Side-chain changes in a minibinder against a MarR-family regulator

The starting design is a 66-residue minibinder that lays two helices across a mostly helical surface of its target, a MarR-family DNA-binding transcriptional regulator from Pseudomonadota.

Starting design: SKVQRRLVEVKKTARQLAAENIADIAELTRRTAEVGPNSGDGKEYQDRIGTAKFQLDFLYMALQMP

Target: MVMSMRRGDEYGMPQATEAGAELTGLILALFRTSNRTLAWGDRLVAPLGLTSARWQVLGAIALAEHPQPVAWLARDLGANRQNVQRIVNDLLAEGLVTLEPNPHHRRARLVVLTDKGRAAYETALARYTPRVNALAEALSLPQIETARQVLATLRELIEAEDDTGEGTGDGTGNSTGDGGNREGGG

Modelled complex:
């Protein structure tokens, strides 16, 4: 009889809770929305010779308080460093960015917007703003605020699981200021 | 049960995502050929293809939820 072995909470296979099922549904909806938003962004900026990915990278560069290397941009975007490097190479070839010496790191060049790159970013933003405002009219502000909060919390919980695994505070774990070899910092 | 009703909706969403991702992969494959697979845009489209395939793992998991 199948039901004798279907009680995961006692004998191996955990059962979904209501919240667990709903969160799984949210994650799927997040994937679908992300995919459609990338396609929507591509169409929005195609007349500018951009894609959603190029636009996102331009935005990260434009919004940084000062120029940053690719590794910083990737961390800021939550994106794979090699993918960001590839996009930066495209932007460089199109004259939208330049690479400048980094006075603090001789090997990690700084990505700097050109006048052309800033103009492209600002034009994309000018096309985006009325479109996102129109989309927002079909929603409610409280719903949007709650969704942002849920997504931020979910990201933090997932990152905390990654941090509490076998990599917690080990080989590279000193990067967060553990300061094991700086006892005097007090 | 409330859990079973939610799982029905989750599985419906999973099937919708599967159909969408299959169509996206086909379109991105075409775009990759148009721009050249070694171009920056071509590599970006290939990354999106990989992402769509990775998302299919979540579909399989969601369809198996007890």

The binder's first helix follows the target from Ala16 to Arg36, with salt bridges toward either end and nonpolar contacts between. Its second helix begins near target Arg54, Arg86 and Asp90, then runs back over target Phe31, Leu28 and Ile27. All structures and binding effects here are computed, and none has been checked by experiment.

Each round makes one binder mutation in the current lead, the best design so far.

Round 1. What does E9R do in the first helix? Prediction: The modelled interaction gets stronger, and this variant becomes the current lead. Neither glutamate nor arginine holds a steady contact with the target, although binder Val3 now reaches target Thr17. The charge reversal may suit the acidic patch at target Glu18 and Glu22, but no direct contact explains the gain.

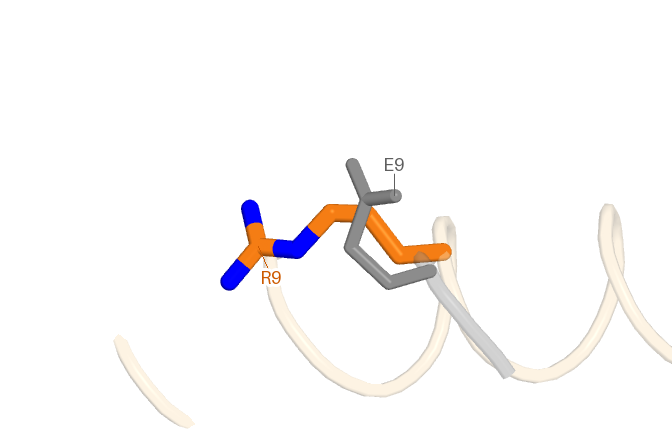
E9R, with no target residue near enough to draw; close-ups show old side chains in gray, new ones in orange and target residues in blue. Throughout, dashed lines are the polar contacts of just the one model drawn; some don't hold up in repeat predictions, and the text doesn't count them.

Round 2. How does L17K fare, further along that helix? Prediction: The variant is predicted to bind far worse. Binder Leu17 rests against target Phe31 and Arg32, whereas the lysine variant cannot be placed reliably. Lysine probably spoils a nonpolar contact while bringing positive charge beside the arginine.

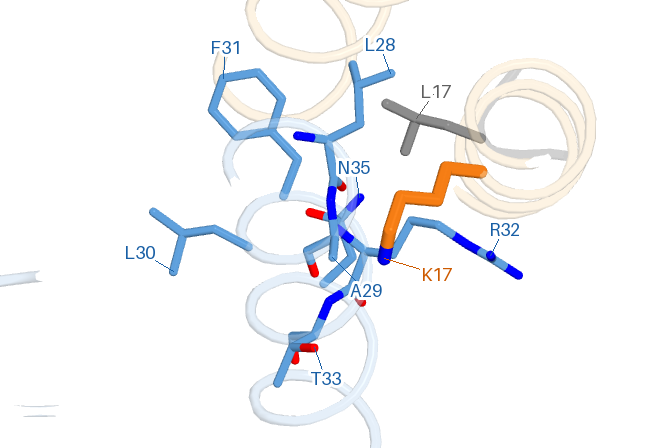
L17K laid onto the earlier design's pose, near target Leu28, Phe31, Arg32 and Asn35.

Round 3. What comes of the slightly larger side chain in V3L? Prediction: Modelled binding is about the same, so valine stays. Leucine still touches target Ala16 and Glu18 and trades Thr17 for Gln15, while binder Leu7 and Pro66 lose their contacts with target Ala16.

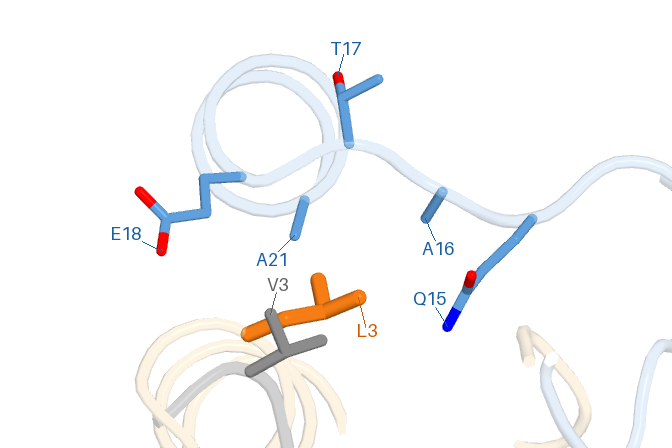
V3L beside target Gln15, Ala16, Thr17 and Glu18.

Round 4. What happens when G40E adds a side chain early in the second helix? Prediction: There is a predicted loss. The backbone of binder Gly40 hydrogen-bonds to target Asp90, and with glutamate no dependable pose emerges. A side chain may be hard to accommodate here, and repulsion from that aspartate could add to the cost.

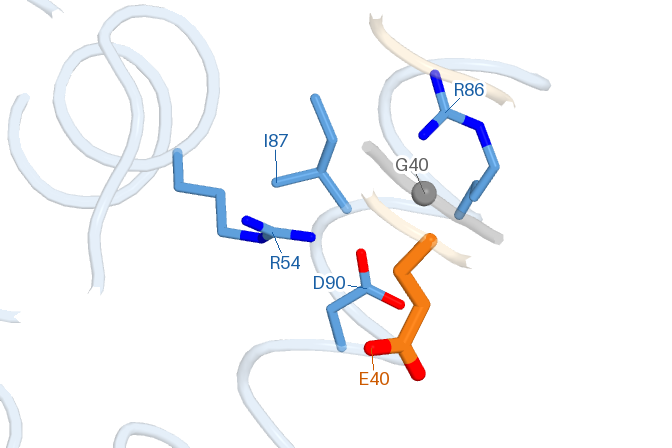
G40E with target Arg54, Arg86, Ile87 and Asp90.

Round 5. Does the added charge in Q16E matter? Prediction: Computed binding hardly moves, and the mutation is not kept. Glutamine's hydrogen bond and packing with target Arg32 become a salt bridge. Any benefit may be offset elsewhere, as binder Val3 leaves target Thr17 and binder Val10 leaves target Thr24.

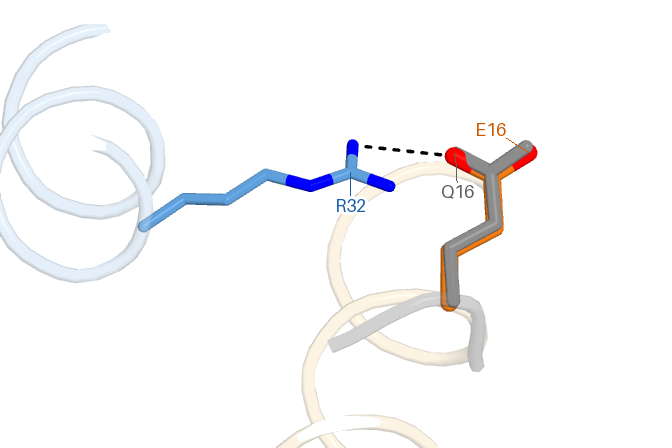
Q16E next to target Arg32.

Round 6. What if D41L replaces an acid with a nonpolar side chain? Prediction: A large predicted gain makes this the current lead. Binder Asp41 forms a salt bridge with target Arg54 and a backbone hydrogen bond to target Asp90, but also sits near that aspartate's like charge. Leucine only grazes target Thr51 and Arg54. Binder Glu44 shifts from target Ala53 to pair with Arg54, though it too nears Asp90. The gain plausibly comes from having fewer acids crowded together while the arginine keeps a partner.

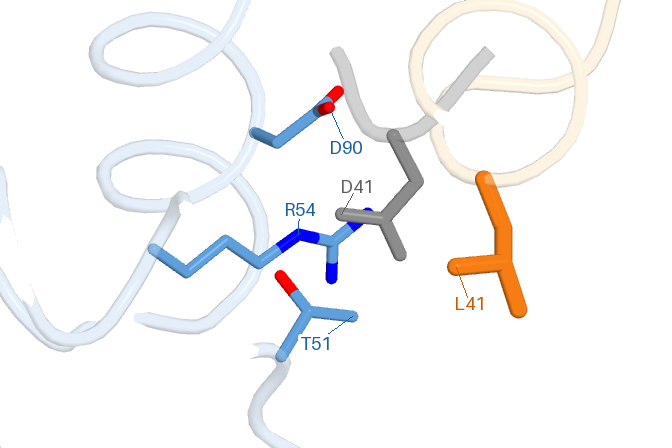
D41L with target Thr51, Arg54 and Asp90.

Round 7. How does E44Q, from acid to amide, affect the interface? Prediction: The modelled interaction gets much weaker. Binder Glu44 lies against target Thr51 and Arg54, hydrogen-bonding to the first and forming a salt bridge with the second. The glutamine variant's position is uncertain. Since the side chains are similar in size, the missing charge is the likely cause.

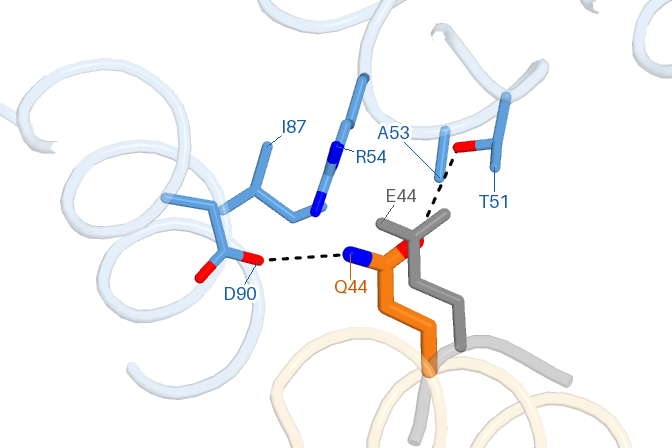
E44Q among target Thr51, Ala53, Arg54 and Asp90.

Round 8. What does the branched, nonpolar side chain of G40I bring? Prediction: It brings a large predicted loss. In the current lead, binder Gly40 just brushes target Arg54 and Asp90. Isoleucine presses against that aspartate, and binder Lys43 loses touch with target Arg86. Together with G40E, this suggests that the site needs glycine's small size or backbone freedom.

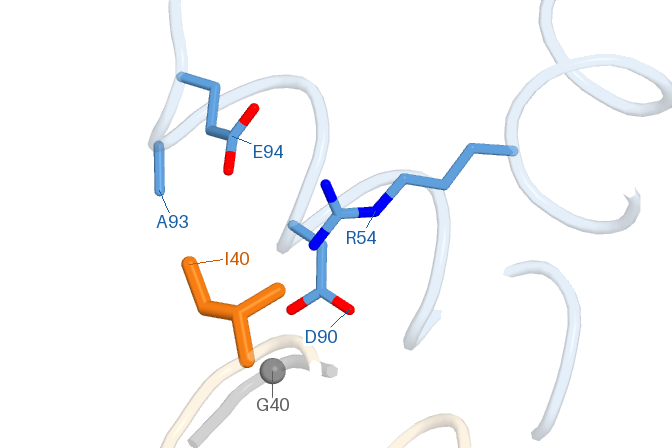
G40I near target Arg54, Asp90, Ala93 and Glu94.

Round 9. What about G42A, at the next glycine along? Prediction: Expected binding is essentially unchanged, and the current lead stands. Neither residue makes a lasting contact with the target, which may be why the extra methyl group matters so little.

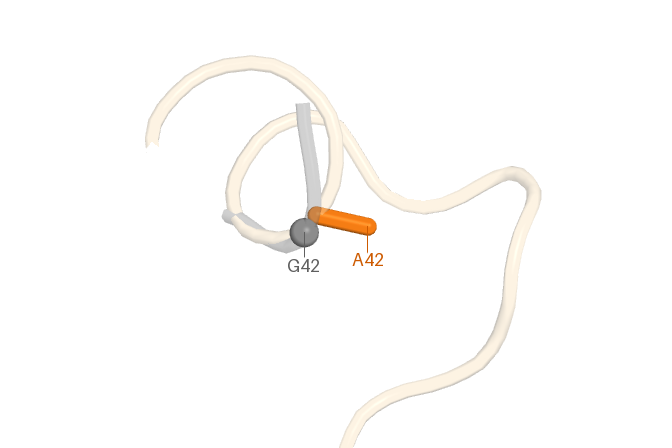
G42A, with no target residue close enough to show.

Round 10. What follows when A14L adds bulk midway along the first helix? Prediction: The design is predicted to bind much worse. Alanine lightly touches target Leu28, and leucine packs against it. Binder Arg6 gains a contact with target Ala21, but binder Phe58 and Met65 come away from target Ile27 and Thr24, respectively. The larger residue may wedge the second helix off the surface.

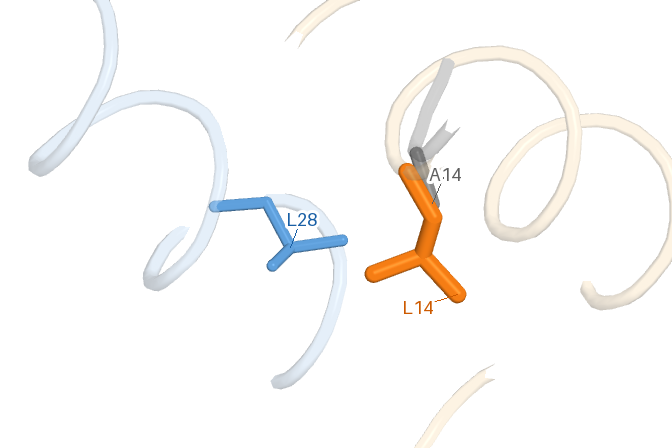
A14L beside target Leu28.

Round 11. Does lengthening an acid with D47E make a difference? Prediction: The modelled interaction stays about level, so aspartate is retained. Binder Asp47 forms a salt bridge with target Arg86, whereas glutamate lies against target Asn83 and hydrogen-bonds to it. One polar contact seems to substitute for the other.

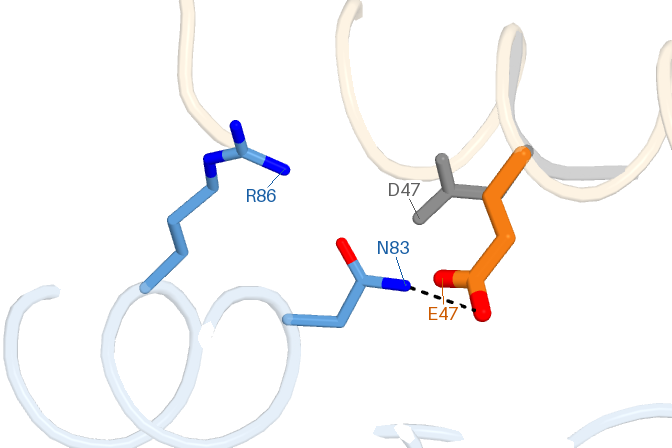
D47E with target Asn83 and Arg86.

Round 12. How does Q55R play out in the second helix? Prediction: The predicted loss is large. Binder Gln55 touches target Phe31 and hydrogen-bonds to target Asn35. Arginine keeps both contacts and adds hydrogen bonds to target Ser34 and the Phe31 backbone, but binder Asn21 loses its bond to Asn35. Fitting in a long, charged side chain may cost more than the new bonds return.

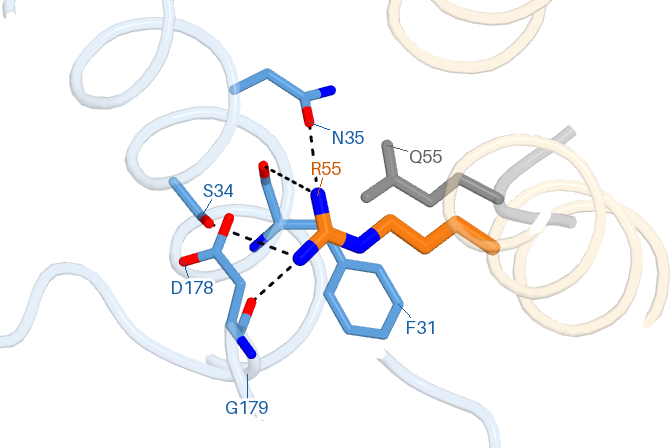
Q55R near target Phe31, Ser34 and Asn35.

Round 13. What does a positive charge do in L41K? Prediction: The modelled interaction gets weaker. Lysine makes fuller contact with target Thr51 and Arg54 than leucine does, but it probably repels the arginine. With leucine also ahead of aspartate, an uncharged residue appears to suit this patch of mixed charges.

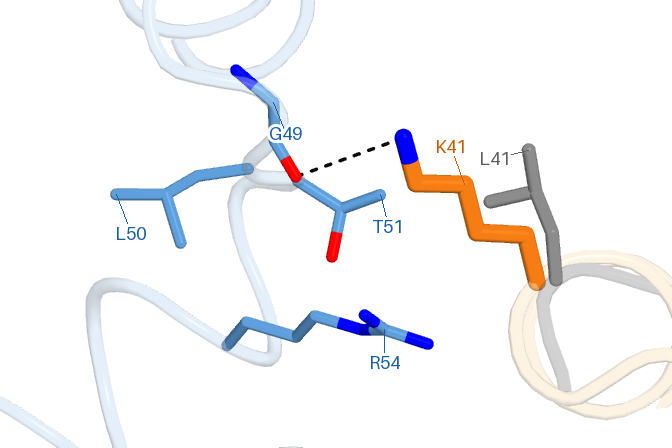
L41K beside target Gly49, Leu50, Thr51 and Arg54.

Round 14. What is the effect of removing a charge with R48Q? Prediction: There is little change in predicted binding, and arginine stays. Its salt bridge to target Asp42 gives way to glutamine resting on target Leu38, while binder Phe54 gains contact with target Phe31. The new packing may compensate for the lost pairing.

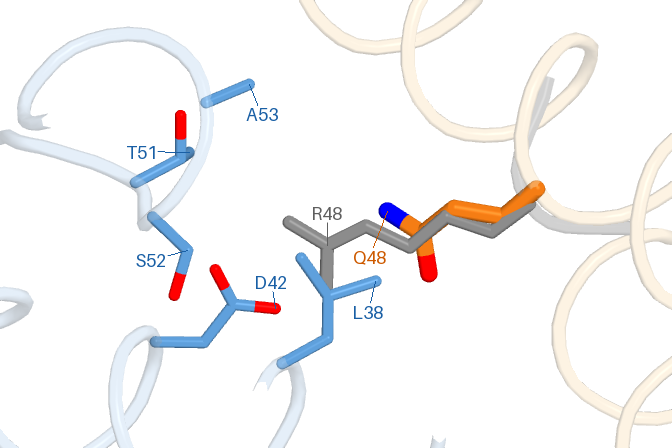
R48Q with target Leu38, Asp42 and Thr51 to Ala53.

Round 15. What about neutralizing an acid in the first helix with E20Q? Prediction: This variant is predicted to bind worse. The salt bridge from binder Glu20 to target Arg32 becomes a hydrogen bond. The partners remain in contact, so the charge attraction itself seems to count.

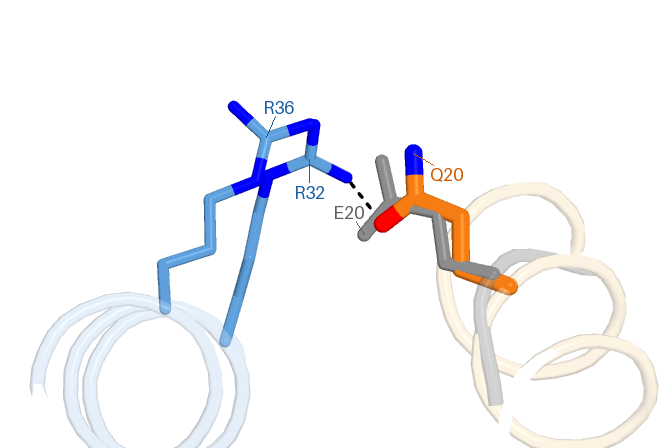
E20Q near target Arg32 and Arg36.

Round 16. How does the neutral amide of D47Q compare with aspartate? Prediction: The two are roughly even in modelled binding, and the current lead is unchanged. Like glutamate, glutamine exchanges the salt bridge with target Arg86 for packing and a hydrogen bond with target Asn83. Negative charge appears optional here.

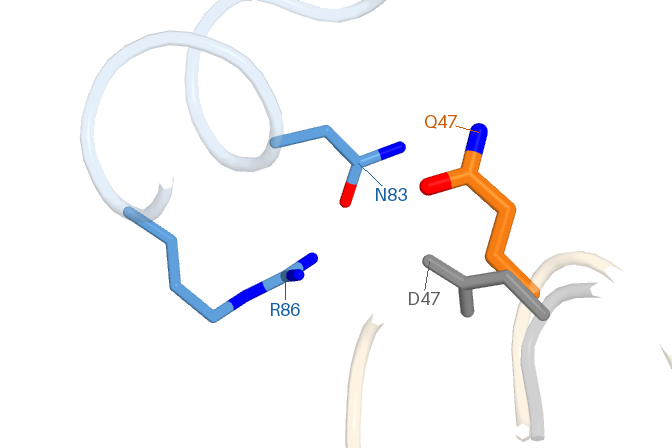
D47Q alongside target Asn83 and Arg86.

Round 17. What happens when E44D shortens the side chain but keeps its charge? Prediction: The result is a predicted loss. Aspartate retains the contacts with target Thr51 and the salt bridge to target Arg54, adds another to Arg86 and avoids Asp90, but no longer packs against Arg54. Glutamate's reach may matter, though the contacts do not fully explain the result.

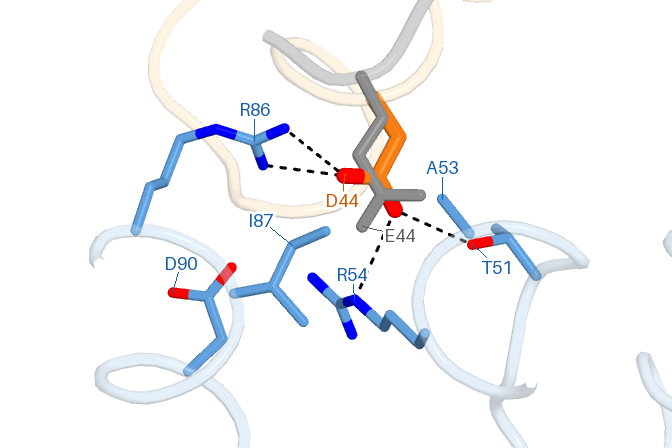
E44D among target Thr51, Arg54, Arg86 and Asp90.

Round 18. What does trimming a side chain with L59A do? Prediction: The modelled interaction gets much stronger, and the variant becomes the current lead. Leucine and alanine both only skim target Leu28. Elsewhere, binder Ala14 settles against Leu28, binder Phe54 meets target Asn181, and the backbone of binder Pro66 hydrogen-bonds to target Gln15, while binder Val3 leaves target Ala16. Less bulk may let the helices seat more closely.

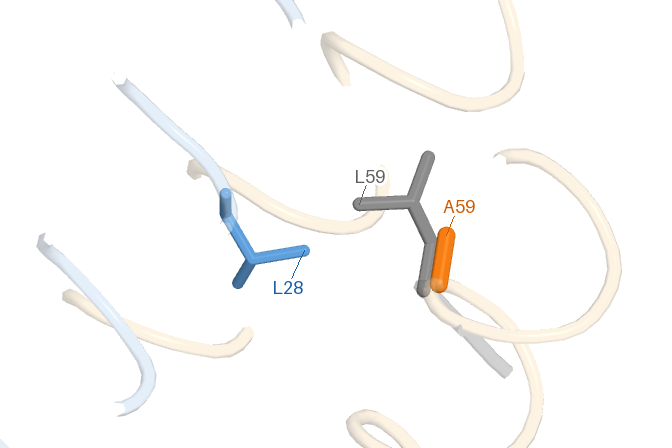
L59A next to target Leu28.

The best design overall carries E9R, D41L and L59A. It has a confidently modelled interface and is predicted to bind far better than the start.

Final design: SKVQRRLVRVKKTARQLAAENIADIAELTRRTAEVGPNSGLGKEYQDRIGTAKFQLDFAYMALQMP

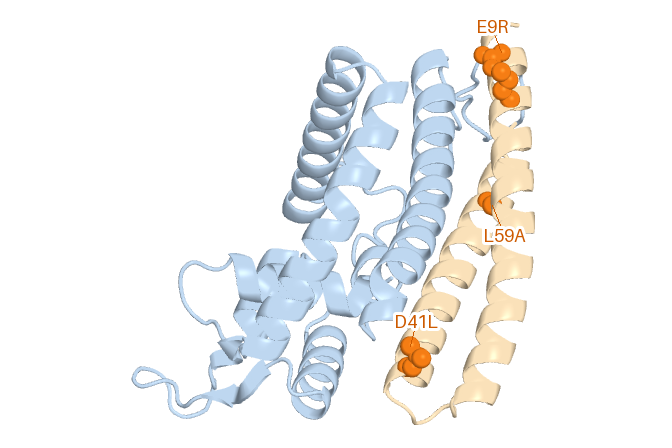
The final complex, with the target in pale blue, the binder in pale orange and the side chains changed by E9R, D41L and L59A as orange spheres.

What does this target want from a binder? The predictions favor a close nonpolar fit over target Thr24, Ile27, Leu28 and Phe31, supplied by binder Val10, Thr13, Leu17, Phe58 and Met65. Of these, only Leu17 is varied, and it fares far better than lysine. Beside target Leu28, binder positions 14 and 59 both favor alanine over leucine.

Around that core, the predictions favor binder Glu20 paired with target Arg32, binder Glu44 paired with target Arg54, and binder Gln55 and Asn21 sharing target Asn35. They also prefer glycine at binder position 40, leucine at 41 and, for less evident reasons, arginine at 9. Binder positions 3, 16, 42, 47 and 48 tolerate the substitutions tried.

The binder changes to avoid, by these predictions, are neutralizing Glu20 or Glu44, shortening Glu44, enlarging Ala14 or Gly40, and placing positive charge at 17, 41 or 55. Extra contacts at one position can accompany a predicted loss, so each mutation is best judged by how the whole interface responds.